Scientist: The target is a T9SS type A sorting domain-containing protein from an unclassified Barnesiella, and the binder is a 79-residue minibinder. How does the starting design sit?
Target sequence: MTTPIAELEVYGKDGTAIDEITVSRVLVAPNPVNQGQKMAVAADQAESIEIYSMQGALVKAERAEETITFVSTDDLTPGIYFMVVKGADYTETVKVIVK
Starting design: PHRELREAFREYAESGDAESLRRLKRLLRANGERFERIFRRFAEEMYPDLDFDFDSDESLDKIFQPDPQTVRVLEFALN

The predicted pose of the binder on its target:
Amino acid sequence: MTTPIAELEVYGKDGTAIDEITVSRVLVAPNPVNQGQKMAVAADQAESIEIYSMQGALVKAERAEETITFVSTDDLTPGIYFMVVKGADYTETVKVIVK
Amino acid sequence: PHRELREAFREYAESGDAESLRRLKRLLRANGERFERIFRRFAEEMYPDLDFDFDSDESLDKIFQPDPQTVRVLEFALN
Repeated sequence: MTTPIAELEVYGKDGTAIDEITVSRVLVAPNPVNQGQKMAVAADQAESIEIYSMQGALVKAERAEETITFVSTDDLTPGIYFMVVKGADYTETVKVIVK
Repeated sequence: PHRELREAFREYAESGDAESLRRLKRLLRANGERFERIFRRFAEEMYPDLDFDFDSDESLDKIFQPDPQTVRVLEFALN
């Protein structure tokens, strides 16, 4: 099941149907990801990707210049992280699990 | 053209069955010139030991079968 609504996203850009409340500008796969594998981050016109630990420390930062950015987990210990993806007109946060 | 393909992605993500995967692969090849570069790069980054061939069922299976989220990431990149 996909659709954790824990991000409390605003209902659609147009104030429209329920289908749009589950749409995000950012997708990450695999998630959970095995340490040592890359994450594929699909994002709409993203400029940066930052990964924070549960304690709030910035542990990784990448530039995003394409629709898909590949992010290594070699330097991330197993745990829960928050990936913050920013574009010119948005910021989205995704929970990521390294296992 | 994208509507039918997006529906095939969603159907496979929901069912995971072999028939829905065959339909998805058929539709991808019918539109493949547009998307082959994205799939090749994805395979090269995520599966560096795979000799990826967009026209090969085995190559596409390696991309789609391990993680349903891969389907959604690739669908996102098609738009």

Colleague: Two binder helices do most of the work. On helix 2, Arg41 forms a salt bridge with the target's Glu66 and Glu45 forms one with its Lys38; both also rest against its Phe70. Phe42 and Met46 cover Ala40 and Phe70, with Met46 touching Lys38 too. On helix 4, Val73 meets the target's Leu27, Ala42 and Ile68, Phe76 spreads from Arg25 and Leu27 to Ala42, Ala43, Asp44 and Thr67, and Ala77 touches Ile68. A loop residue, Asp67, sits against Pro30. All of this, poses and effects alike, is what a structure prediction model expects; none of it is measured, and real binding may differ.

Scientist: The first trial is R41Q + V73K + F76Y, touching both helices. What happens?

Colleague: It is far less likely to bind, by the model, so the baseline stays. No pose is settled enough to read new contacts. What is at stake is the Arg41 salt bridge and the greasy contacts of Val73 and Phe76. A likely factor is Lys73, which puts a charge where valine met Leu27, Ala42 and Ile68, though the three substitutions can't be separated.

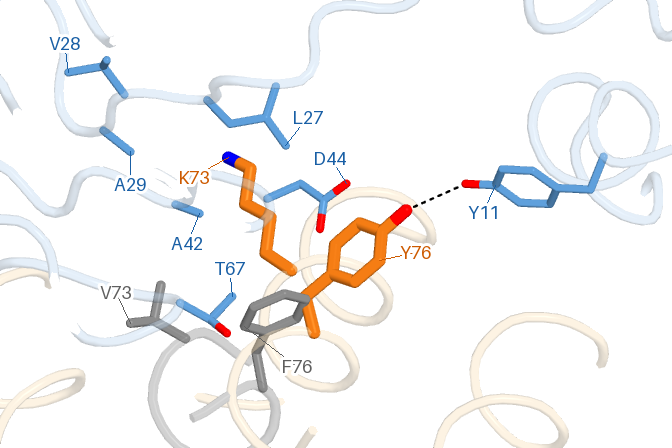
Close-up of F76Y and V73K near the target's Leu27, Ala42 and Thr67, with the old side chains gray, the new ones orange and the target's residues blue. Only one of the repeated predictions is pictured each time, with dashes for its possible hydrogen bonds; the text goes by what most predictions agree on, which may be fewer bonds.

Scientist: Next, E45K + V73P. Glu45 pairs with the target's Lys38, and Val73 is mid-interface on helix 4.

Colleague: A large predicted loss; the baseline is kept. The model again finds no dependable placement. Both changes look unfavorable on paper: Lys45 would face Lys38 with like charge, and proline tends to disrupt a helix. Which one matters more is unknown.

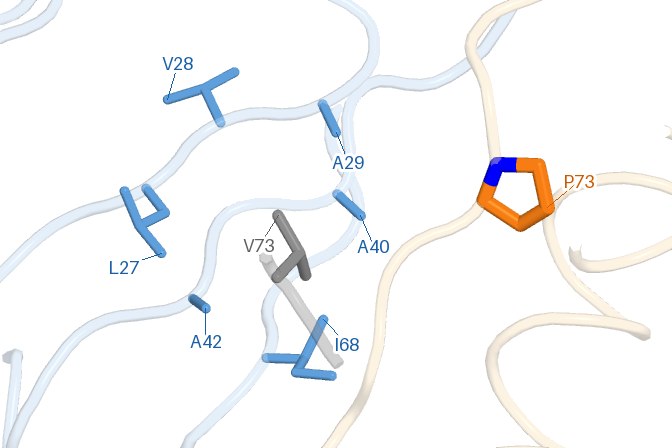
Close-up of V73P, laid onto the earlier design's pose, with the target's Leu27, Ala42 and Ile68.

Scientist: What about F42Y + M46E + R72Q? The first two change helix 2 residues that touch Ala40 and Phe70, while Arg72 hardly meets the target.

Colleague: Essentially no change is predicted, and the baseline stays. Tyr42 keeps both of phenylalanine's contacts. Glu46 gives up Ala40 and Phe70 but stays on Lys38, where its side chain hydrogen-bonds to the backbone. Gln72 is as marginal as Arg72 was. Elsewhere, Asp67 gains a hydrogen bond to the backbone of Asn31 and Val73 reaches Ala40, while Phe76 lets go of Arg25. Perhaps the polar gains roughly offset the lost greasy contact.

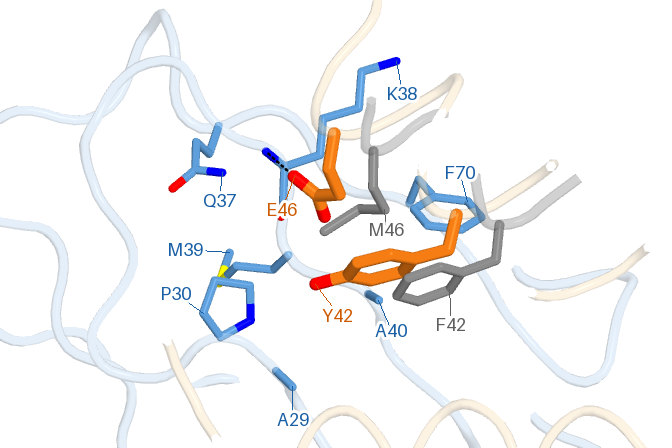
Close-up of M46E and F42Y with the target's Lys38, Ala40 and Phe70.

Scientist: Now E45L + V73Y + F76Y, which removes a charge and puts two tyrosines on helix 4.

Colleague: Far less likely to bind, by the model, so nothing is carried forward. The pose is too uncertain to show what the new side chains do. Leu45 can't form the salt bridge with Lys38, and that may contribute, but the tyrosines arrive at the same time and share the suspicion.

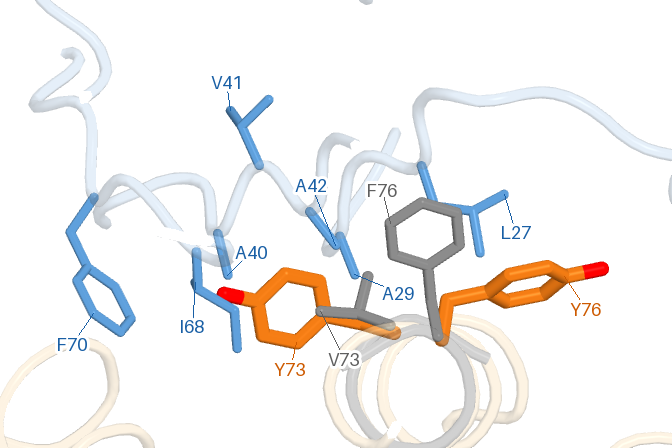
Close-up of F76Y and V73Y, laid onto the earlier design's pose, with the target's Leu27, Ala42 and Ile68.

Scientist: And R41N + M46Q + V73Y? That makes two helix 2 residues polar and neutral, with tyrosine at 73 again.

Colleague: The model predicts much weaker binding, and the baseline holds. There is no reliable interface to inspect. Asn41 is uncharged, so the salt bridge to Glu66 is gone. Tyrosine at 73 is also much bulkier than valine and has now appeared in two heavy losses, each time with company. That makes it a suspect, not a proven cause.

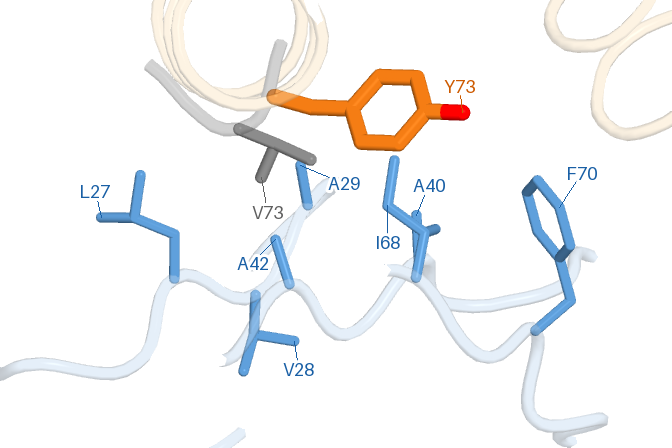
Close-up of V73Y with the target's Leu27, Ala42 and Ile68.

Scientist: Then F42L + V73A + F76N. All three positions touch the target through greasy side chains.

Colleague: Another large predicted loss; the baseline is unchanged. The binder can't be placed with confidence. The set trims Phe42 and Val73 and swaps the broad Phe76 for a small polar residue. Less greasy surface against Ala40, Ala42 and Phe70 is a reasonable explanation, without singling out any one substitution.

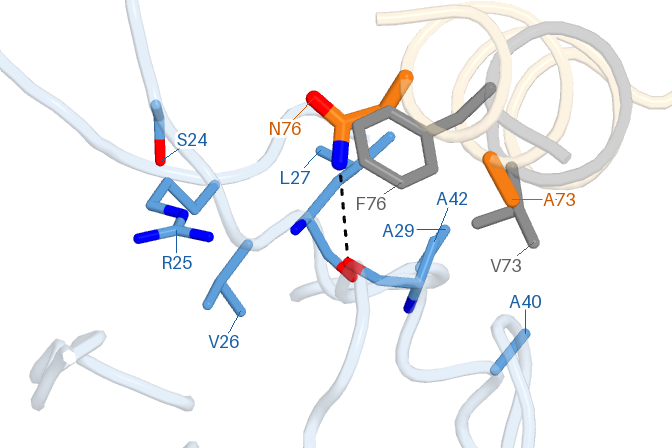
Close-up of F76N and V73A with the target's Arg25, Leu27 and Ala42.

Scientist: How about I38V + V73P + F76E? Ile38 only grazes the target's Ile68; the other two are core contacts.

Colleague: Less likely to bind, by the model, and the baseline stays. The contacts can't be read here either. Glu76 would bring a negative charge to a site where phenylalanine met Leu27, Ala42 and also Asp44, which seems a poor match. Proline at 73 comes with it, so the blame is shared.

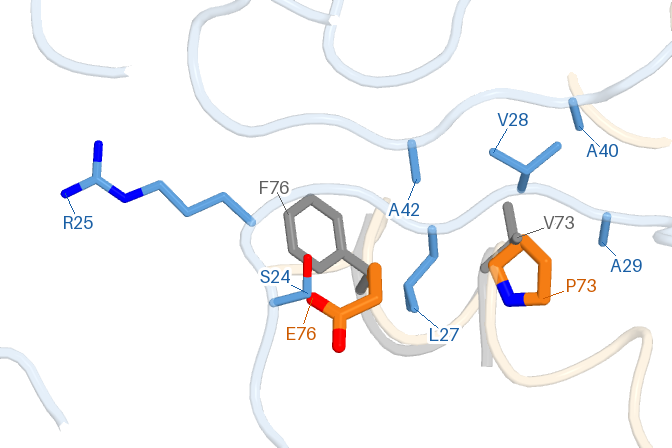
Close-up of F76E and V73P, laid onto the earlier design's pose, with the target's Arg25, Leu27 and Ala42.

Scientist: R41I + Q69M leaves 73 and 76 alone. Gln69, on helix 4, is only at the fringe of the target's Ala29.

Colleague: It comes out about even with the baseline, which is retained. Ile41 loses the salt bridge with Glu66 yet still rests on Phe70, and Met69 makes proper contact with Ala29. One greasy contact gained may compensate for the lost charge pair.

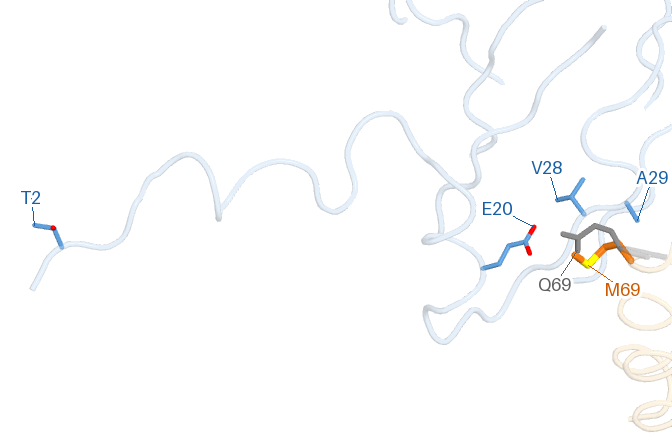
Close-up of Q69M with the target's Val28 and Ala29.

Scientist: M46Y + V73W + F76L: larger side chains at 46 and 73, a smaller one at 76.

Colleague: Predicted to weaken binding severely, so the baseline remains. No trustworthy pose emerges. Tryptophan is far larger than valine, and crowding at 73 is a plausible cause, though Tyr46 and Leu76 change alongside it.

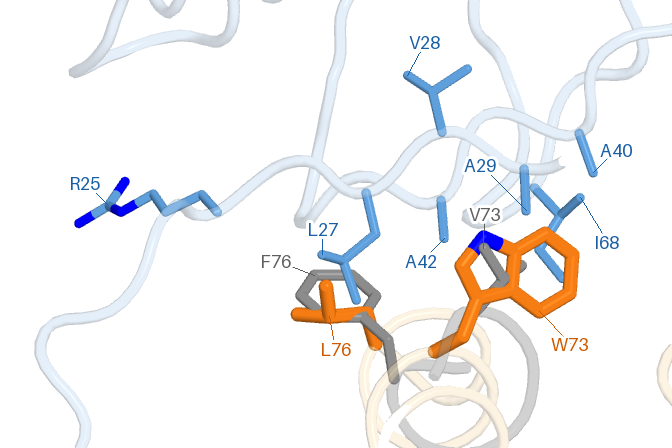
Close-up of V73W and F76L with the target's Leu27, Ala42 and Ile68.

Scientist: Next, R41F + D67E + Q69K. Asp67 is the loop residue against the target's Pro30.

Colleague: A predicted loss, and the baseline is kept. The interface is not resolved well enough to compare. Phe41 can't pair with Glu66, but Ile41 couldn't either and cost little in its own combination. So the missing salt bridge alone is a weak explanation, and the contacts don't say which substitution hurts.

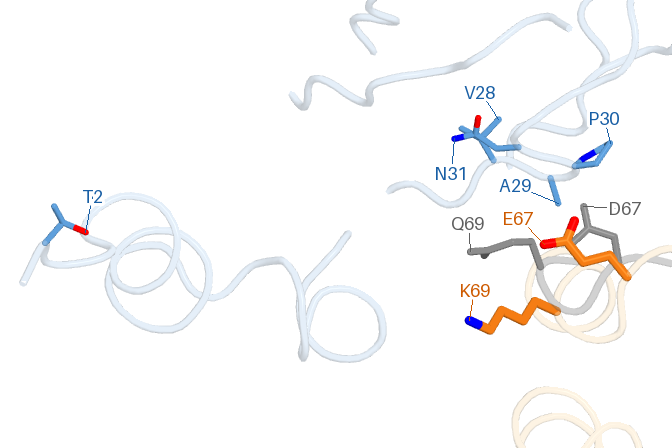
Close-up of Q69K and D67E with the target's Val28, Ala29 and Pro30.

Scientist: T70I + V73I + E75N + F76L sits entirely on helix 4. Thr70 hardly reaches Ala29, and Glu75 has no steady contact.

Colleague: This one is more likely to bind, by the model, and all four substitutions are carried into the new baseline. Ile73 keeps valine's contacts and adds Val28, Ala29 and Ala40. Leu76 keeps only Ala42 and Thr67 from phenylalanine's wider set. Ile70 remains marginal, Asn75 still touches nothing steadily, and Met46 gains Met39. The slightly larger greasy residue at 73 may help, but the four come as a package.

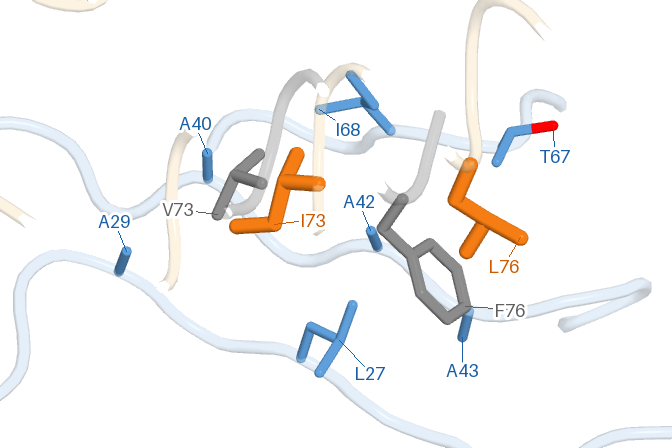
Close-up of V73I and F76L with the target's Leu27, Ala42 and Ile68.

Scientist: On that baseline, E33P + R41K + N79Q. Only Arg41 touches the target.

Colleague: A further predicted gain, so these three join the baseline. The contacts don't explain it: Lys41 stays on Phe70 but loses the salt bridge with Glu66, while Pro33 and Gln79 make no steady contact, as before. The benefit may come from within the binder, but that is a guess.

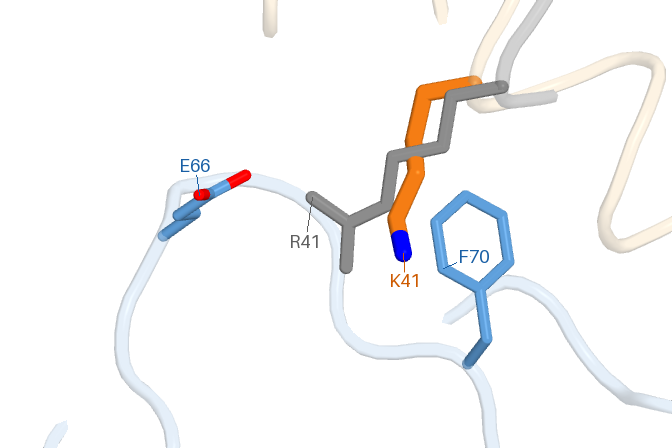
Close-up of R41K with the target's Glu66 and Phe70.

Scientist: Then G16M + K41R. Gly16 is in a loop away from the target, and 41 goes back to arginine.

Colleague: The model predicts stronger binding again, and both substitutions are kept. Arg41 recovers its salt bridge with Glu66 and stays on Phe70, while Ile70 loses a contact with Ala29. The restored charge pair is a sensible reason, although Met16, which touches nothing on the target, could also contribute.

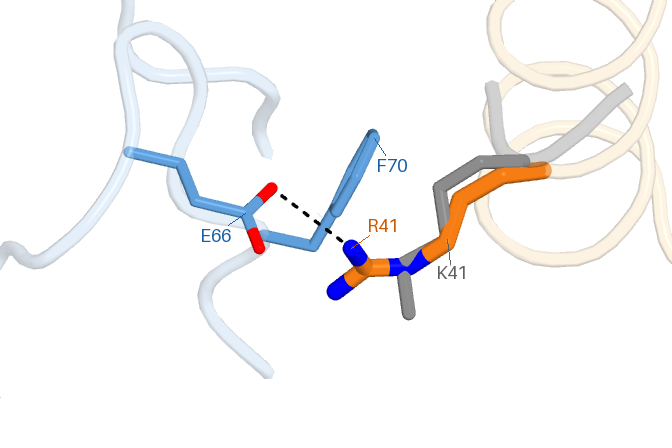
Close-up of K41R with the target's Glu66 and Phe70.

Scientist: P1D + D55R + I73V changes two loop residues without steady contacts and returns 73 to valine.

Colleague: More likely to bind than the baseline, by the model, so all three carry forward. That is not what the contacts at 73 suggest: Val73 keeps Leu27, Val28 and Ala29 but gives up Ala40, Ala42 and Ile68. Arg41 now pairs with Glu65 instead of Glu66. Asp1 and Arg55 still don't touch the target, so the source of the gain is unclear.

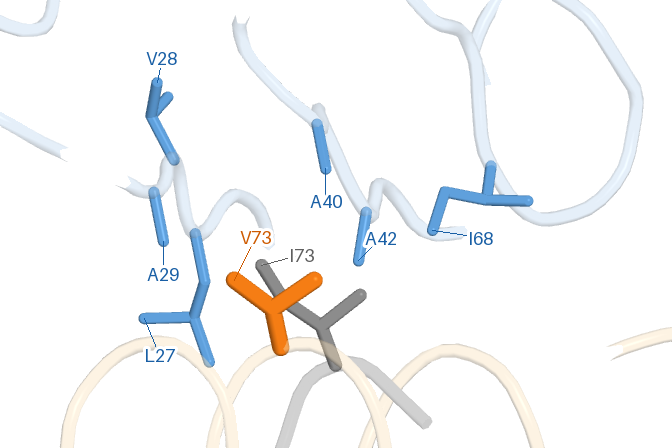
Close-up of I73V with the target's Leu27, Ala42 and Ile68.

Scientist: Now L28A + V73I. The binder's Leu28, on helix 2, has no steady target contact, and isoleucine comes back at 73.

Colleague: A large predicted loss; the baseline stays. Yet the contacts look richer: Ile73 regains Ala40, Ala42 and Ile68, Ile70 touches Ala29, and Arg41 switches back to Glu66. Since the interface doesn't account for the drop, Leu28 may matter to the binder's own packing, where alanine would leave a gap.

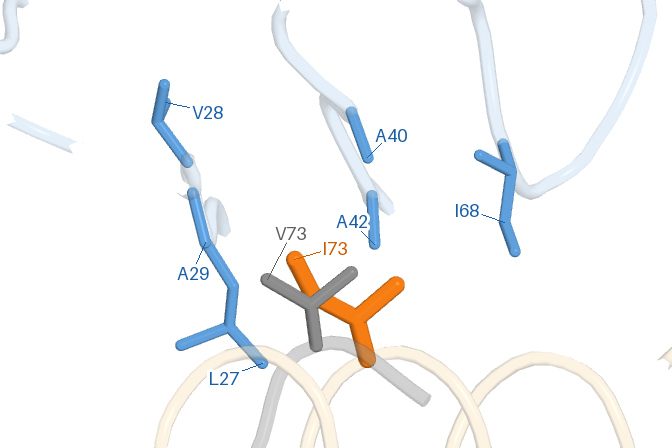
Close-up of V73I with the target's Leu27, Ala42 and Ile68.

Scientist: F42Y + V73I + L76Y + A77L enlarges four contact residues at once. What does that do?

Colleague: It is less likely to bind, by the model, and the baseline is retained. The whole pose shifts. Tyr42 keeps Phe70 but loses Ile68, Ile73 adds Ala40 and Ala42, and Leu77 stays on Ile68. Tyr76 trades Leu27 for Ile5 and Thr67 while holding Ala42, and Gln69 loses Ala29. The added bulk may force the shift, with no single culprit identified.

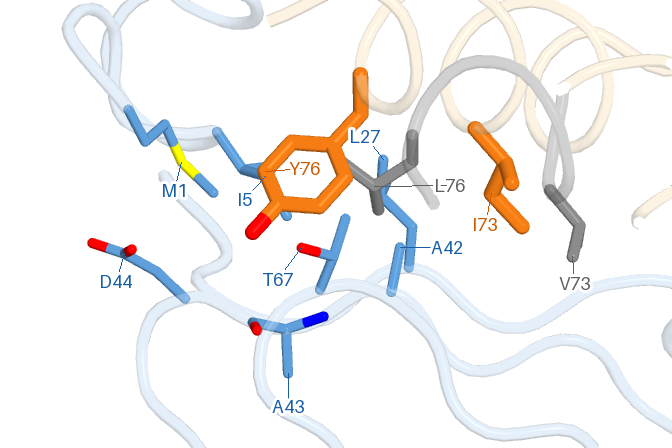
Close-up of V73I and L76Y with the target's Ile5, Leu27, Ala42 and Thr67.

Scientist: And Q69F + V73A + L76V + A77L, all on helix 4? In this baseline, Gln69 rests on Ala29 and its side chain hydrogen-bonds to the backbone of Val28.

Colleague: Far less likely to bind, by the model, so the baseline stands. Phe69 keeps Ala29 but can't make that hydrogen bond. Ala73 and Val76 shrink to marginal contacts, and Leu77 swaps Ile68 for Ala42 and Thr67. Smaller side chains at 73 and 76 probably leave the site underfilled, though the changes at 69 and 77 are mixed in.

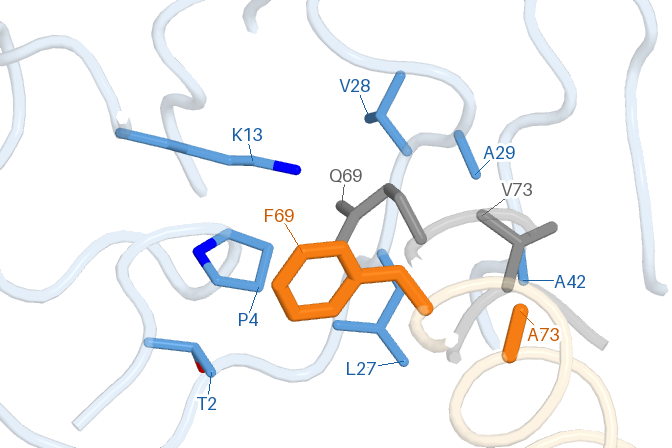
Close-up of Q69F and V73A with the target's Leu27, Val28 and Ala29.

Scientist: So which design is the overall best?

Colleague: The one that came out of P1D + D55R + I73V. The model rates it far more likely to bind than the starting design, with a confident pose. Arg41 and Val73 end up as they began; the lasting changes are P1D, G16M, E33P, D55R, T70I, E75N, F76L and N79Q.
Final design: DHRELREAFREYAESMDAESLRRLKRLLRANGPRFERIFRRFAEEMYPDLDFDFRSDESLDKIFQPDPQIVRVLNLALQ

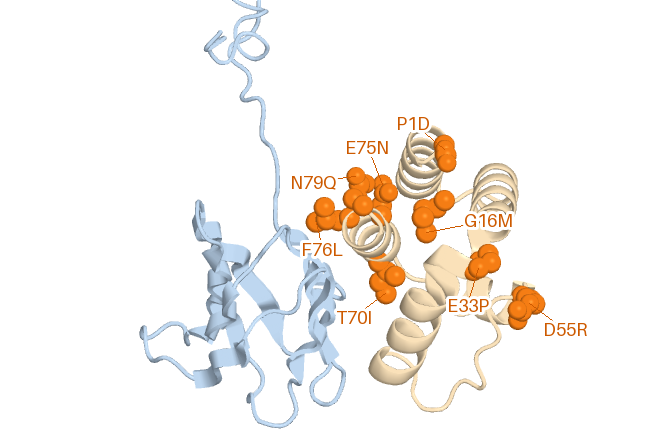
The whole final complex, target pale blue and binder pale orange, with side chains that differ from the start as orange spheres.

Scientist: What does this target want from a binder, then?

Colleague: The predictions favor a greasy helix 4 face against Leu27, Val28, Ala29 and Ala42, flanked by charges on helix 2. Position 73 suits a mid-sized branched residue: valine and isoleucine both appear in improved designs, while alanine, lysine, proline, tyrosine and tryptophan appear only in losing sets. At 76, leucine is in the best design and phenylalanine served the start; tyrosine, asparagine, glutamate and valine came only with losses.

On helix 2, Glu45 opposite Lys38 is worth keeping, since both replacements fell in heavy losses. Arginine at 41 can pair with Glu65 or Glu66, but it is not strictly required: lysine sat in an improved set and isoleucine in a neutral one. Phe42 and Met46 are safe greasy choices, though tyrosine at 42 and glutamate at 46 were tolerated together once. Gln69 offers a useful hydrogen bond, and small Ala77 is best left alone, as leucine there came only with losses.

Avoid charge, proline or large aromatics at 73, and treat each warning as provisional, because every trial changed several residues at once. Finally, look beyond the contacts: several predicted gains included substitutions that never touch the target.